# Designing an antibody against a Sphingomonas DUF6894 protein

The target is a DUF6894 family protein from Sphingomonas: MPRYFFHSADGERSYDEEGVELADDEAARNAAVGYAGEVLRYGGSELWDHGQWRVEVTDQEHQLLFTVITLAVDAPARPRRSST

The starting antibody Fv, with VH and VL each numbered sequentially, is: VH: QVQLVQSGAEVQKPGASVKVSCKASGYTSTIYAINWVRQATGQGLEWMGWMLMQFPHTGYAQKFQGRVTLTRNTSISTAYMELTSLRSEDTAVYYCATVDRSNRSGNLRFDYWGQGTLVTVSS VL: DIQLTQSPSSLSASVGDSVTITCRASQGIGNYLAWYQQRPGKVPEVLIYAASNLQSGVPSRFSGSGSGTDFTLTISSLQPEDVATYYCQKSDSAPFTFGQGTRLEIK

A model of the two together, with the target as the first chain:
């Protein structure tokens, strides 16, 4: 089974050195969405701290295959102060 | 059925580090998180951080940021909590805990708990 | 971080009594509050989730109510096995903060 690596980025990068064996690219796409979903569930306010968070999926040759991007954007009428 | 089994009791000196393990079993191949909670003798529960088992993502309580590191070994379904620069105040029972994966609501209560690991910090 | 404050810190009651424990959050958390029971020498167990929903296997004498910042746990017919410390927990997302606990004793 192919091995896929699920890297994340916001204010810091988190590299997936272990990876996971999945049946194909479609399984990897679904896993990336699942990863993003769990981070949003558990990480509540993290998205607002950096404005975006993403998962970058690579193969064994470090080729970028997919990216799942999540964004949080304030409307101009209600801007949020940056955390320090 | 999900089970969390933790490593045995530890005795450490001030300034040292401790690494507690938590082996998960009974999960299907779904994505799940392991939380760490501690309890000093006669005291309340204190959440320390969370980590995804299948992906390299962690979050830490502010109090423990910089002293706690959560890692995992996915091939043996084991999560690790390492606490550095130990003080006597770190003497506590350390639990791992997790949410039931069938729970899809935004109510992330900890359905399963490890048996706890007593860490004693004394000179 | 959101703080959870439980009242009272301890209480003592007789079998058959009705007791109430409160949990106050420093900011609104909707209905994302869980209650746990920790019997002496045991690990914590979920009693109530989403402020008012009874966890499977928990006796119906336990009930929860509240939303926003003010929550209550009620035990309507206290039994000897209810001797425990009770914790509320913010359960929406990290941080998963616990209240300081309420120790319940039977006279």
């Amino acid at each position: 089974m192919p091995r896929y690596f699920f890297h994340s980025a916001d204010g810091e990068r988190s590299y997936d050195e272990e990876g996971v064996e999945l049946a194909d690219d479609e399984a990897a796409r679904n896993a990336a969405v699942g990863y993003a979903g769990e981070v949003l569930r558990y990480g509540g306010s993290e998205l607002w701290d950096h404005g975006q968070w993403r998962v970058e999926v690579t193969d064994q040759e470090h080729q970028l295959l997919f990216t799942v991007i999540t964004l949080a954007v304030d409307a101009p009428a209600r801007p949020r102060r940056s955390s320090t | 059925q999900v089970q969390l089994v933790q490593s045995g009791a530890e005795v450490q000196k001030p300034g040292a580090s401790v690494k507690v393990s938590c082996k998960a079993s009974g999960y299907t191949s779904t994505i799940y998180a392991i939380n760490w909670v501690r309890q000093a003798t006669g005291q309340g529960l204190e959440w320390m951080g969370w980590m995804l088992m299948q992906f390299p993502h962690t979050g830490y309580a502010q109090k423990f940021q910089g002293r706690v590191t959560l890692t995992r070994n996915t091939s043996i379904s084991t999560a690790y909590m390492e606490l550095t620069s130990l003080r006597s105040e770190d003497t506590a029972v350390y639990y791992c805990a997790t949410v039931d994966r069938s729970n899809r609501s935004g109510n992330l209560r900890f359905d399963y708990w490890g048996q706890g690991t007593l860490v004693t910090v004394s000179s | 971080d959101i703080q959870l404050t439980q009242s009272p810190s301890s209480l003592s009651a007789s079998v058959g009594d009705s007791v109430t424990i409160t949990c106050r959050a420093s900011q609104g958390i909707g209905n994302y509050l869980a209650w746990y029971q920790q019997r002496p020498g045991k690990v914590p167990e979920v009693l109530i989730y989403a402020a008012s929903n009874l966890q499977s296997g928990v006796p119906s004498r336990f009930s929860g109510s509240g939303s926003g910042t003010d929550f209550t746990l009620t035990i309507s017919s206290l039994q000897p096995e209810d001797v425990a410390t009770y914790y509320c927990q913010k359960s929406d997302s990290a941080p998963f903060t616990f209240g300081q606990g309420t120790r319940l004793e039977i006279k």

Structures and changes in binding alike come from a model's assessment of each variant's interface, not from measurement.

1. What happens with VH H57R, VH L108E and VL D92S? The design is predicted to be damaging, so the starting antibody remains the current lead. VH R57 forms salt bridges with target D10 and E46 but leaves target W53. VH E108 pairs with target R41 but stops packing against target Y42, while VL position 92 stays peripheral. The new charge pairs may not repay the lost aromatic contacts.

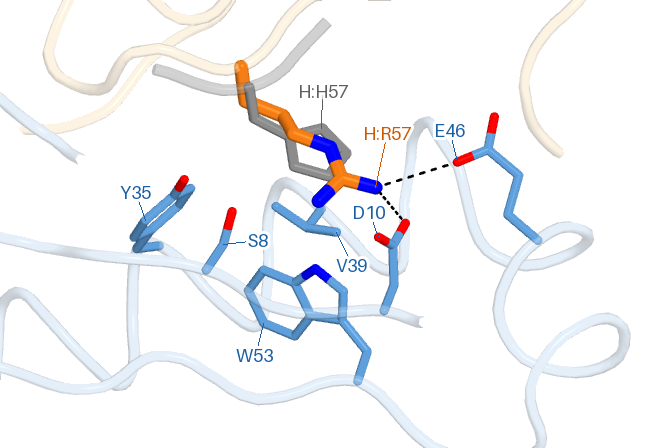
VH H57R is shown with the old side chain in gray, the new one in orange and target residues, including D10, E46 and W53, in blue. The close-ups each come from a single predicted structure, whose polar contacts are dashed; the discussion ignores those that don't recur across predictions.

2. How do VH A33P and VL A94S fare? They are predicted to be tolerated, with essentially unchanged binding, and are not kept. Both positions hold their contacts with target Y42, and the serine also touches target G43. The hydrogen bond from VL position 94 runs between backbones, which may explain why it survives the swap.

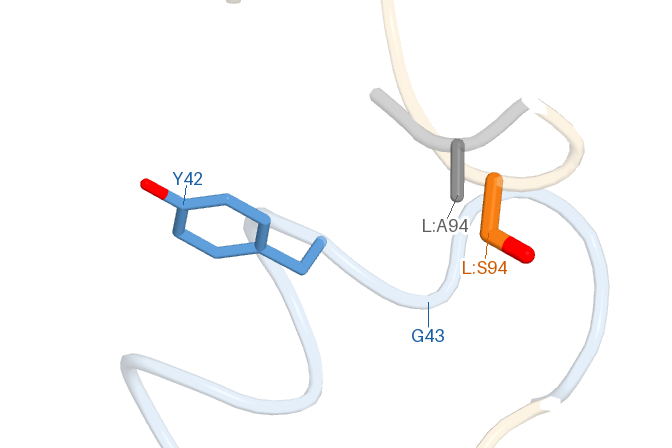
VL A94S appears with target Y42 and G43.

3. What about VH I31V with VH H57T? This pair is predicted to be damaging and is dropped. Valine keeps the contacts with target G34 and E38. The threonine hydrogen-bonds to target Y35 but no longer reaches target E46 or W53 as histidine does, a possible source of the loss.

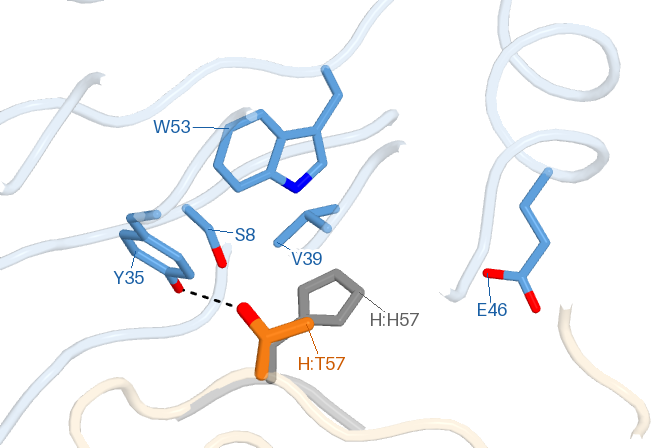
VH H57T is drawn with target Y35, V39, E46 and W53.

4. What do VH L52F and VH F55R do? Their effect is predicted to be damaging, and the current lead stands. VH F52 trades target Y35 for V39 and Y42. VH R55 gives up target F6 and forms a salt bridge with target E38, while VH R101 loses its own. Aromatic packing seems to be sacrificed merely to change the glutamate's partner.

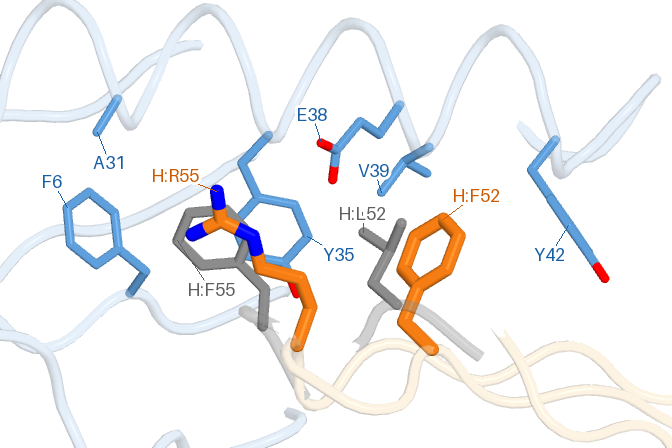
VH L52F and F55R appear with target F6, Y35, E38 and Y42.

5. What follows from VH F55N, VH H57Q and VL S93N? The combination is predicted to be severely damaging and is discarded. The antibody cannot be placed reliably on the target, so there are no new contacts to read. Removing the VH rings that lie against target F6, Y35 and W53 is a plausible cause.

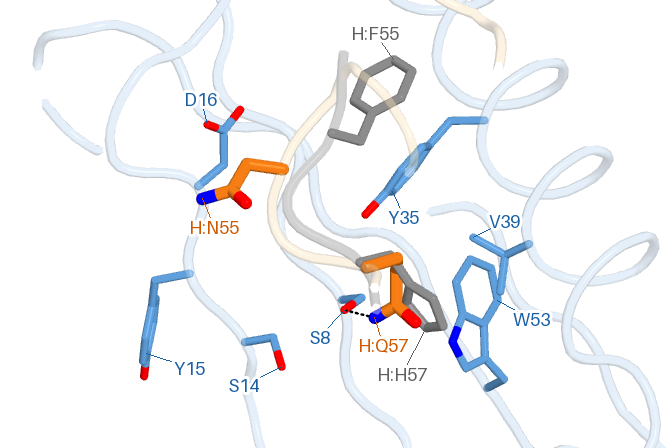
VH F55N and H57Q are shown with target D16, Y35, V39 and W53.

6. How about VH F55P, VH V99R and VL D92L? These are predicted to be damaging and are left behind. Proline still meets target F6 and Y35, though without an aromatic face, and VL L92 makes no lasting contact. VH R99 gains a salt bridge to target E38 but sits close to target R41, where repulsion may offset the attraction.

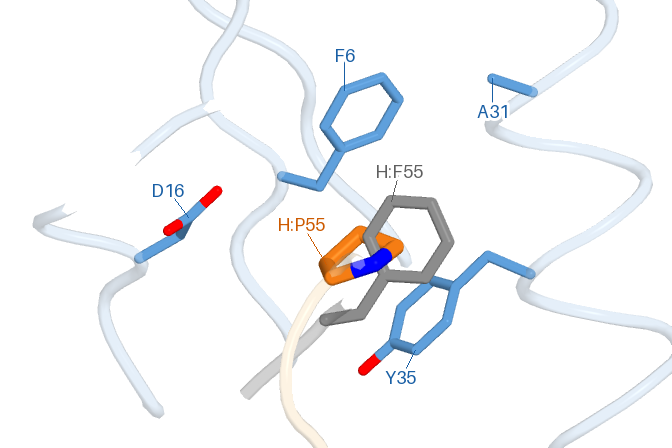
VH F55P is drawn with target F6, D16, A31 and Y35.

7. What if VH T30I joins VH I31V and VH H57T? The result is predicted to be advantageous and becomes the current lead. Only VH T30I separates it from design 3, so that change earns the credit in this setting. Where threonine makes no stable contact, isoleucine grazes target V20, L22 and A31. A nonpolar side chain probably suits this hydrophobic patch, although the contact is light.

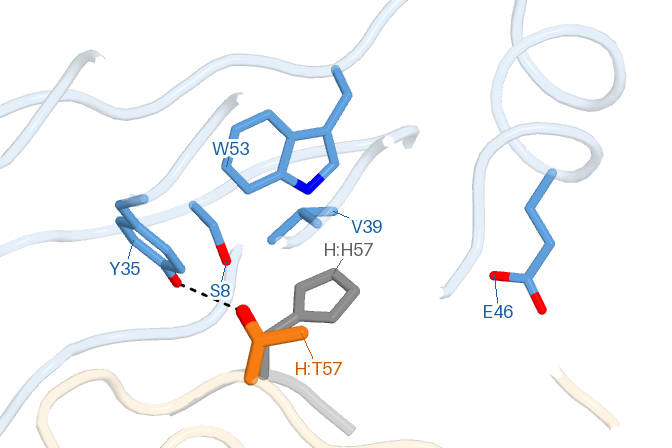
VH H57T appears with target S8, Y35, V39, E46 and W53.

8. What do the lysines of VH P56K and VH L108K bring? They are predicted to be highly damaging, and neither is kept. VH K56 loses proline's contacts with target D16 and Y35, and neighboring VH T57 stops packing against target Y35 and V39. VH K108 pairs with target E38 but lies near the like charge of target R41. Both a looser loop and repulsion could contribute.

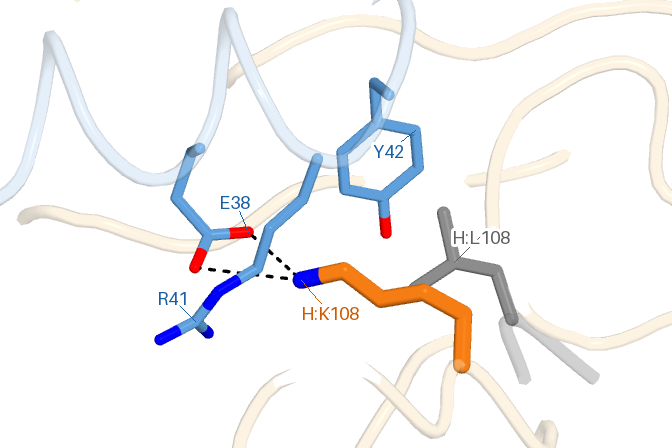
VH L108K is shown with target E38, R41 and Y42.

9. How does the antibody take VH W50Y, VH F55V and VH N103Q? The set is predicted to be severely damaging, leaving the current lead in place. No trustworthy binding arrangement emerges. In the current lead, VH W50 rests against target Y42 and VH F55 against target F6 and Y35, so shrinking both may remove too much support.

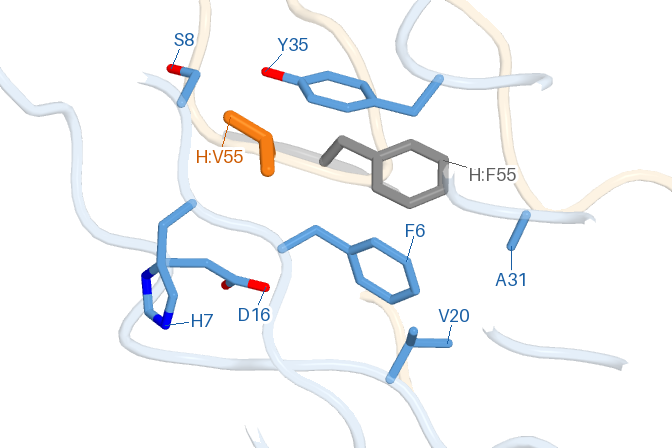
VH F55V is drawn with target F6, V20, A31 and Y35.

10. What comes of VH I30T, VH T57H and VL F96L? Together they are predicted to be tolerated, about level with the current lead, which stays. VH T30 lets go of the hydrophobic patch, VH H57 regains target W53, and VL L96 keeps the contact with target Y42. Gains and losses may cancel, and isoleucine at VH position 30 appears dispensable in this combination.

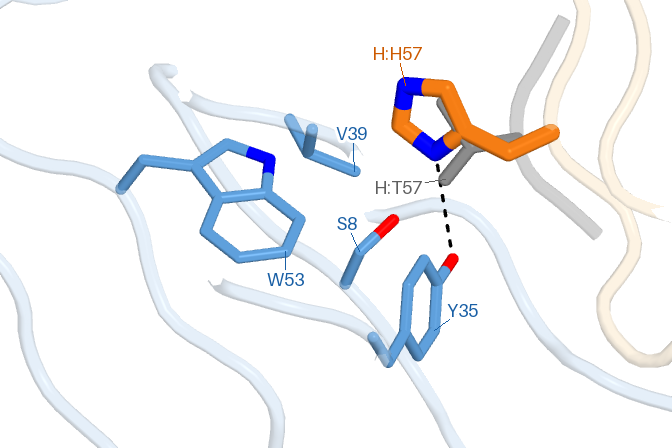
VH T57H appears with target Y35, V39 and W53.

11. What about the asparagines of VH Q54N and VL S93N? The pair is predicted to be advantageous, and both enter the current lead. As before, VH position 54 brushes target V20 and VL position 93 lies against target Y42, while VH T57 loses its packing with target Y35. These contacts do not explain the gain.

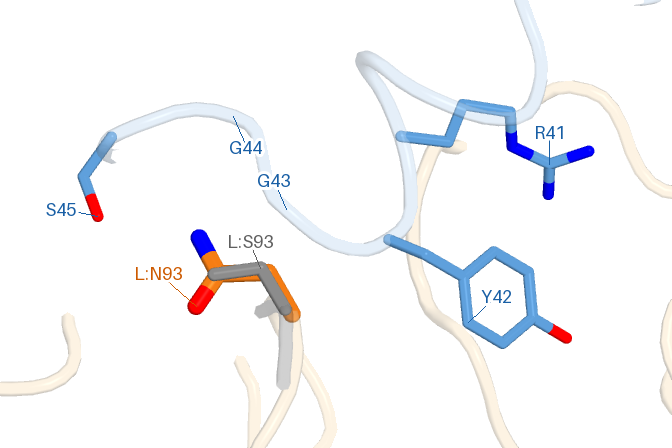
VL S93N is shown with target R41, Y42, G43, G44 and S45.

12. Where do VH I30L, VH A33P and VH T57Y take the design? It is predicted to be strongly damaging and is set aside. VH L30 slips off target L22 and A31, while VH P33 retains target Y42. VH Y57 reaches target S8, E46 and W53 but loses threonine's hydrogen bond to target Y35. VH L52 and P56 also leave that target tyrosine, suggesting that the bulky new ring shifts the loop.

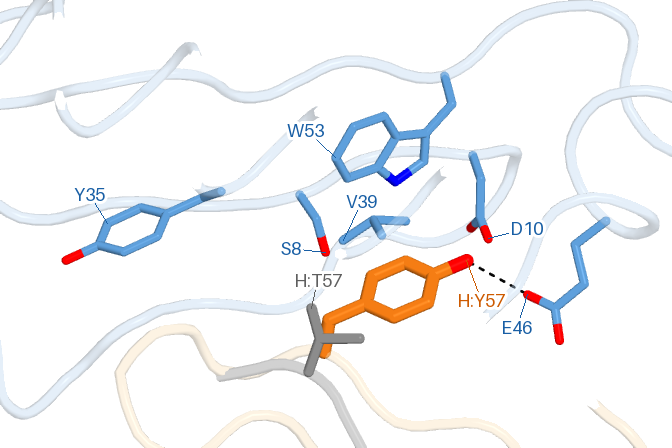
VH T57Y is drawn with target S8, Y35, E46 and W53.

13. What happens with VH L108I and VL F96L? These changes are predicted to be advantageous and carry forward into the current lead. Both positions still pack against target Y42, VH I108 keeps target R41, and VH I30 settles against target A31. A better hydrophobic fit around the tyrosine is possible, but neither change can be credited alone.

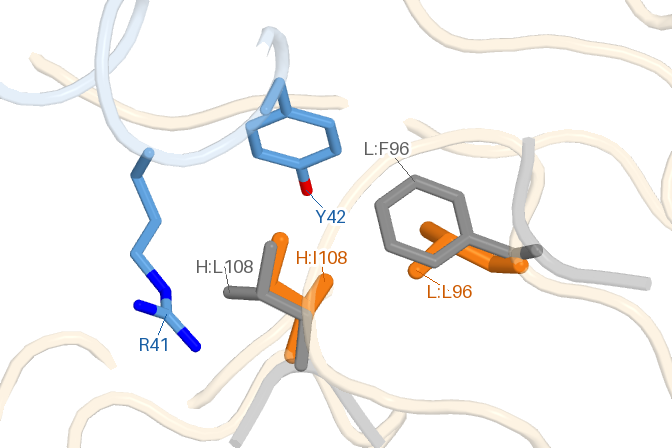
VH L108I and VL F96L appear with target R41 and Y42.

14. How do VH L52R and VH F55N play out? The outcome is predicted to be severely damaging, so the current lead holds. The modelled complex is too uncertain to interpret. The original leucine and phenylalanine both cover target Y35, and charged or polar replacements are probably a poor match for its ring.

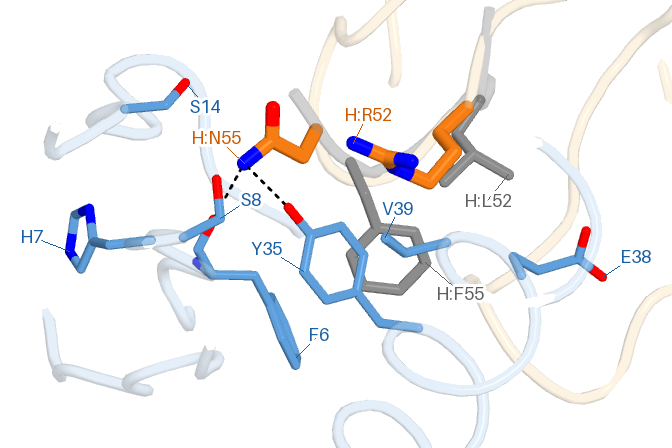
VH L52R and F55N are shown with target F6, Y35, E38 and V39.

15. What is the effect of VH F55W with VH G106Y? It is predicted to be damaging, and neither change is adopted. Tryptophan keeps phenylalanine's partners, target F6, A31 and Y35, and VH position 106 still only skims target R41. However, VH P56 loses target Y35 and VH T57 loses target V39, so the larger ring may crowd its neighbors.

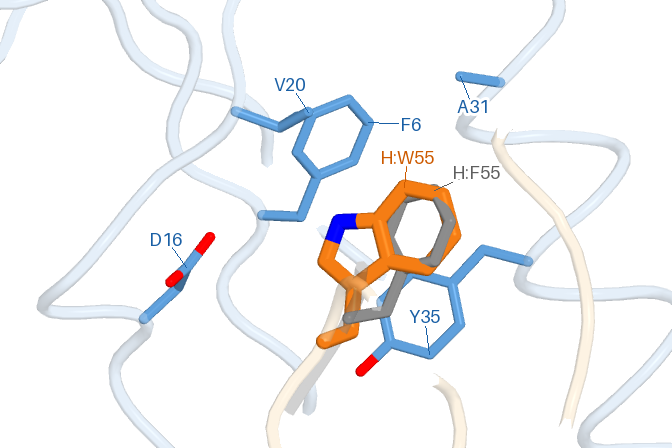
VH F55W is drawn with target F6, A31 and Y35.

16. What do VH F55K, VH P56A and VH G106L produce? The design is predicted to be highly damaging and is not kept. VH K55 adds hydrogen bonds to target S8 and Y35 and the backbone of target F6 and S14, but leaves target A31. VH A56 loses proline's contacts, VH L106 stays peripheral, and packing against target E38 and V39 thins. The added hydrogen bonds apparently cannot make up for the disturbed fit.

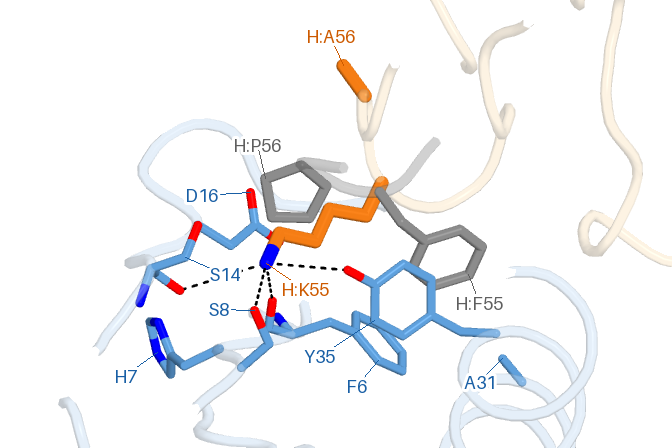
VH F55K and P56A appear with target F6, S8, S14, D16 and Y35.

The best overall is design 13, predicted to bind far better than the start through a confidently modelled interface. It carries VH T30I, I31V, Q54N, H57T and L108I, plus VL S93N and F96L.

Its sequence is: VH: QVQLVQSGAEVQKPGASVKVSCKASGYTSIVYAINWVRQATGQGLEWMGWMLMNFPTTGYAQKFQGRVTLTRNTSISTAYMELTSLRSEDTAVYYCATVDRSNRSGNIRFDYWGQGTLVTVSS VL: DIQLTQSPSSLSASVGDSVTITCRASQGIGNYLAWYQQRPGKVPEVLIYAASNLQSGVPSRFSGSGSGTDFTLTISSLQPEDVATYYCQKSDNAPLTFGQGTRLEIK

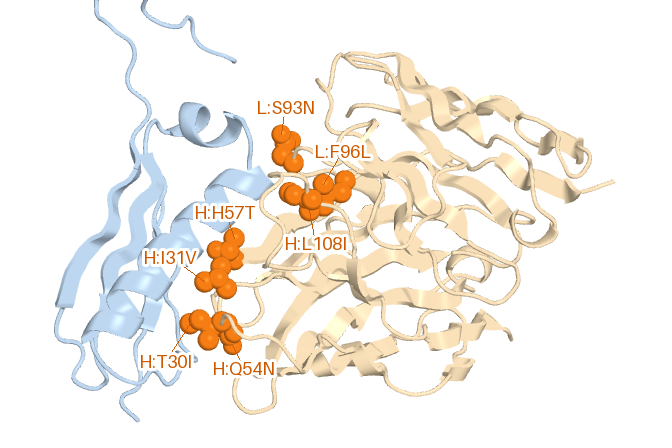
The whole final complex shows the target in pale blue and the antibody in pale orange, with side chains that differ from the start as orange spheres.

The predictions favor closely fitted, mostly nonpolar side chains around target Y35 and Y42. Target Y35 is met by VH L52, F55 and P56, with a hydrogen bond from VH T57. Phenylalanine looks best at VH position 55, where it also covers target F6 and A31: every design replacing it fares worse, though always alongside other changes. VH position 57 accepts threonine or histidine, depending on the other residues present.

Around target Y42, the favored set is VH A33, W50 and I108 with VL N93 and L96, supported by hydrogen bonds from VH N35 and the VL A94 backbone. Isoleucine at VH position 30 extends the interface to target L22 and A31, while VH R72 and R101 supply salt bridges to target E18 and E38, respectively.

The predictions argue against extra bulk at VH positions 55 and 57, and against swapping packing residues for charged ones at VH positions 52, 55, 56, 57 and 108. On this target, a new salt bridge or hydrogen bond is not expected to repay lost packing.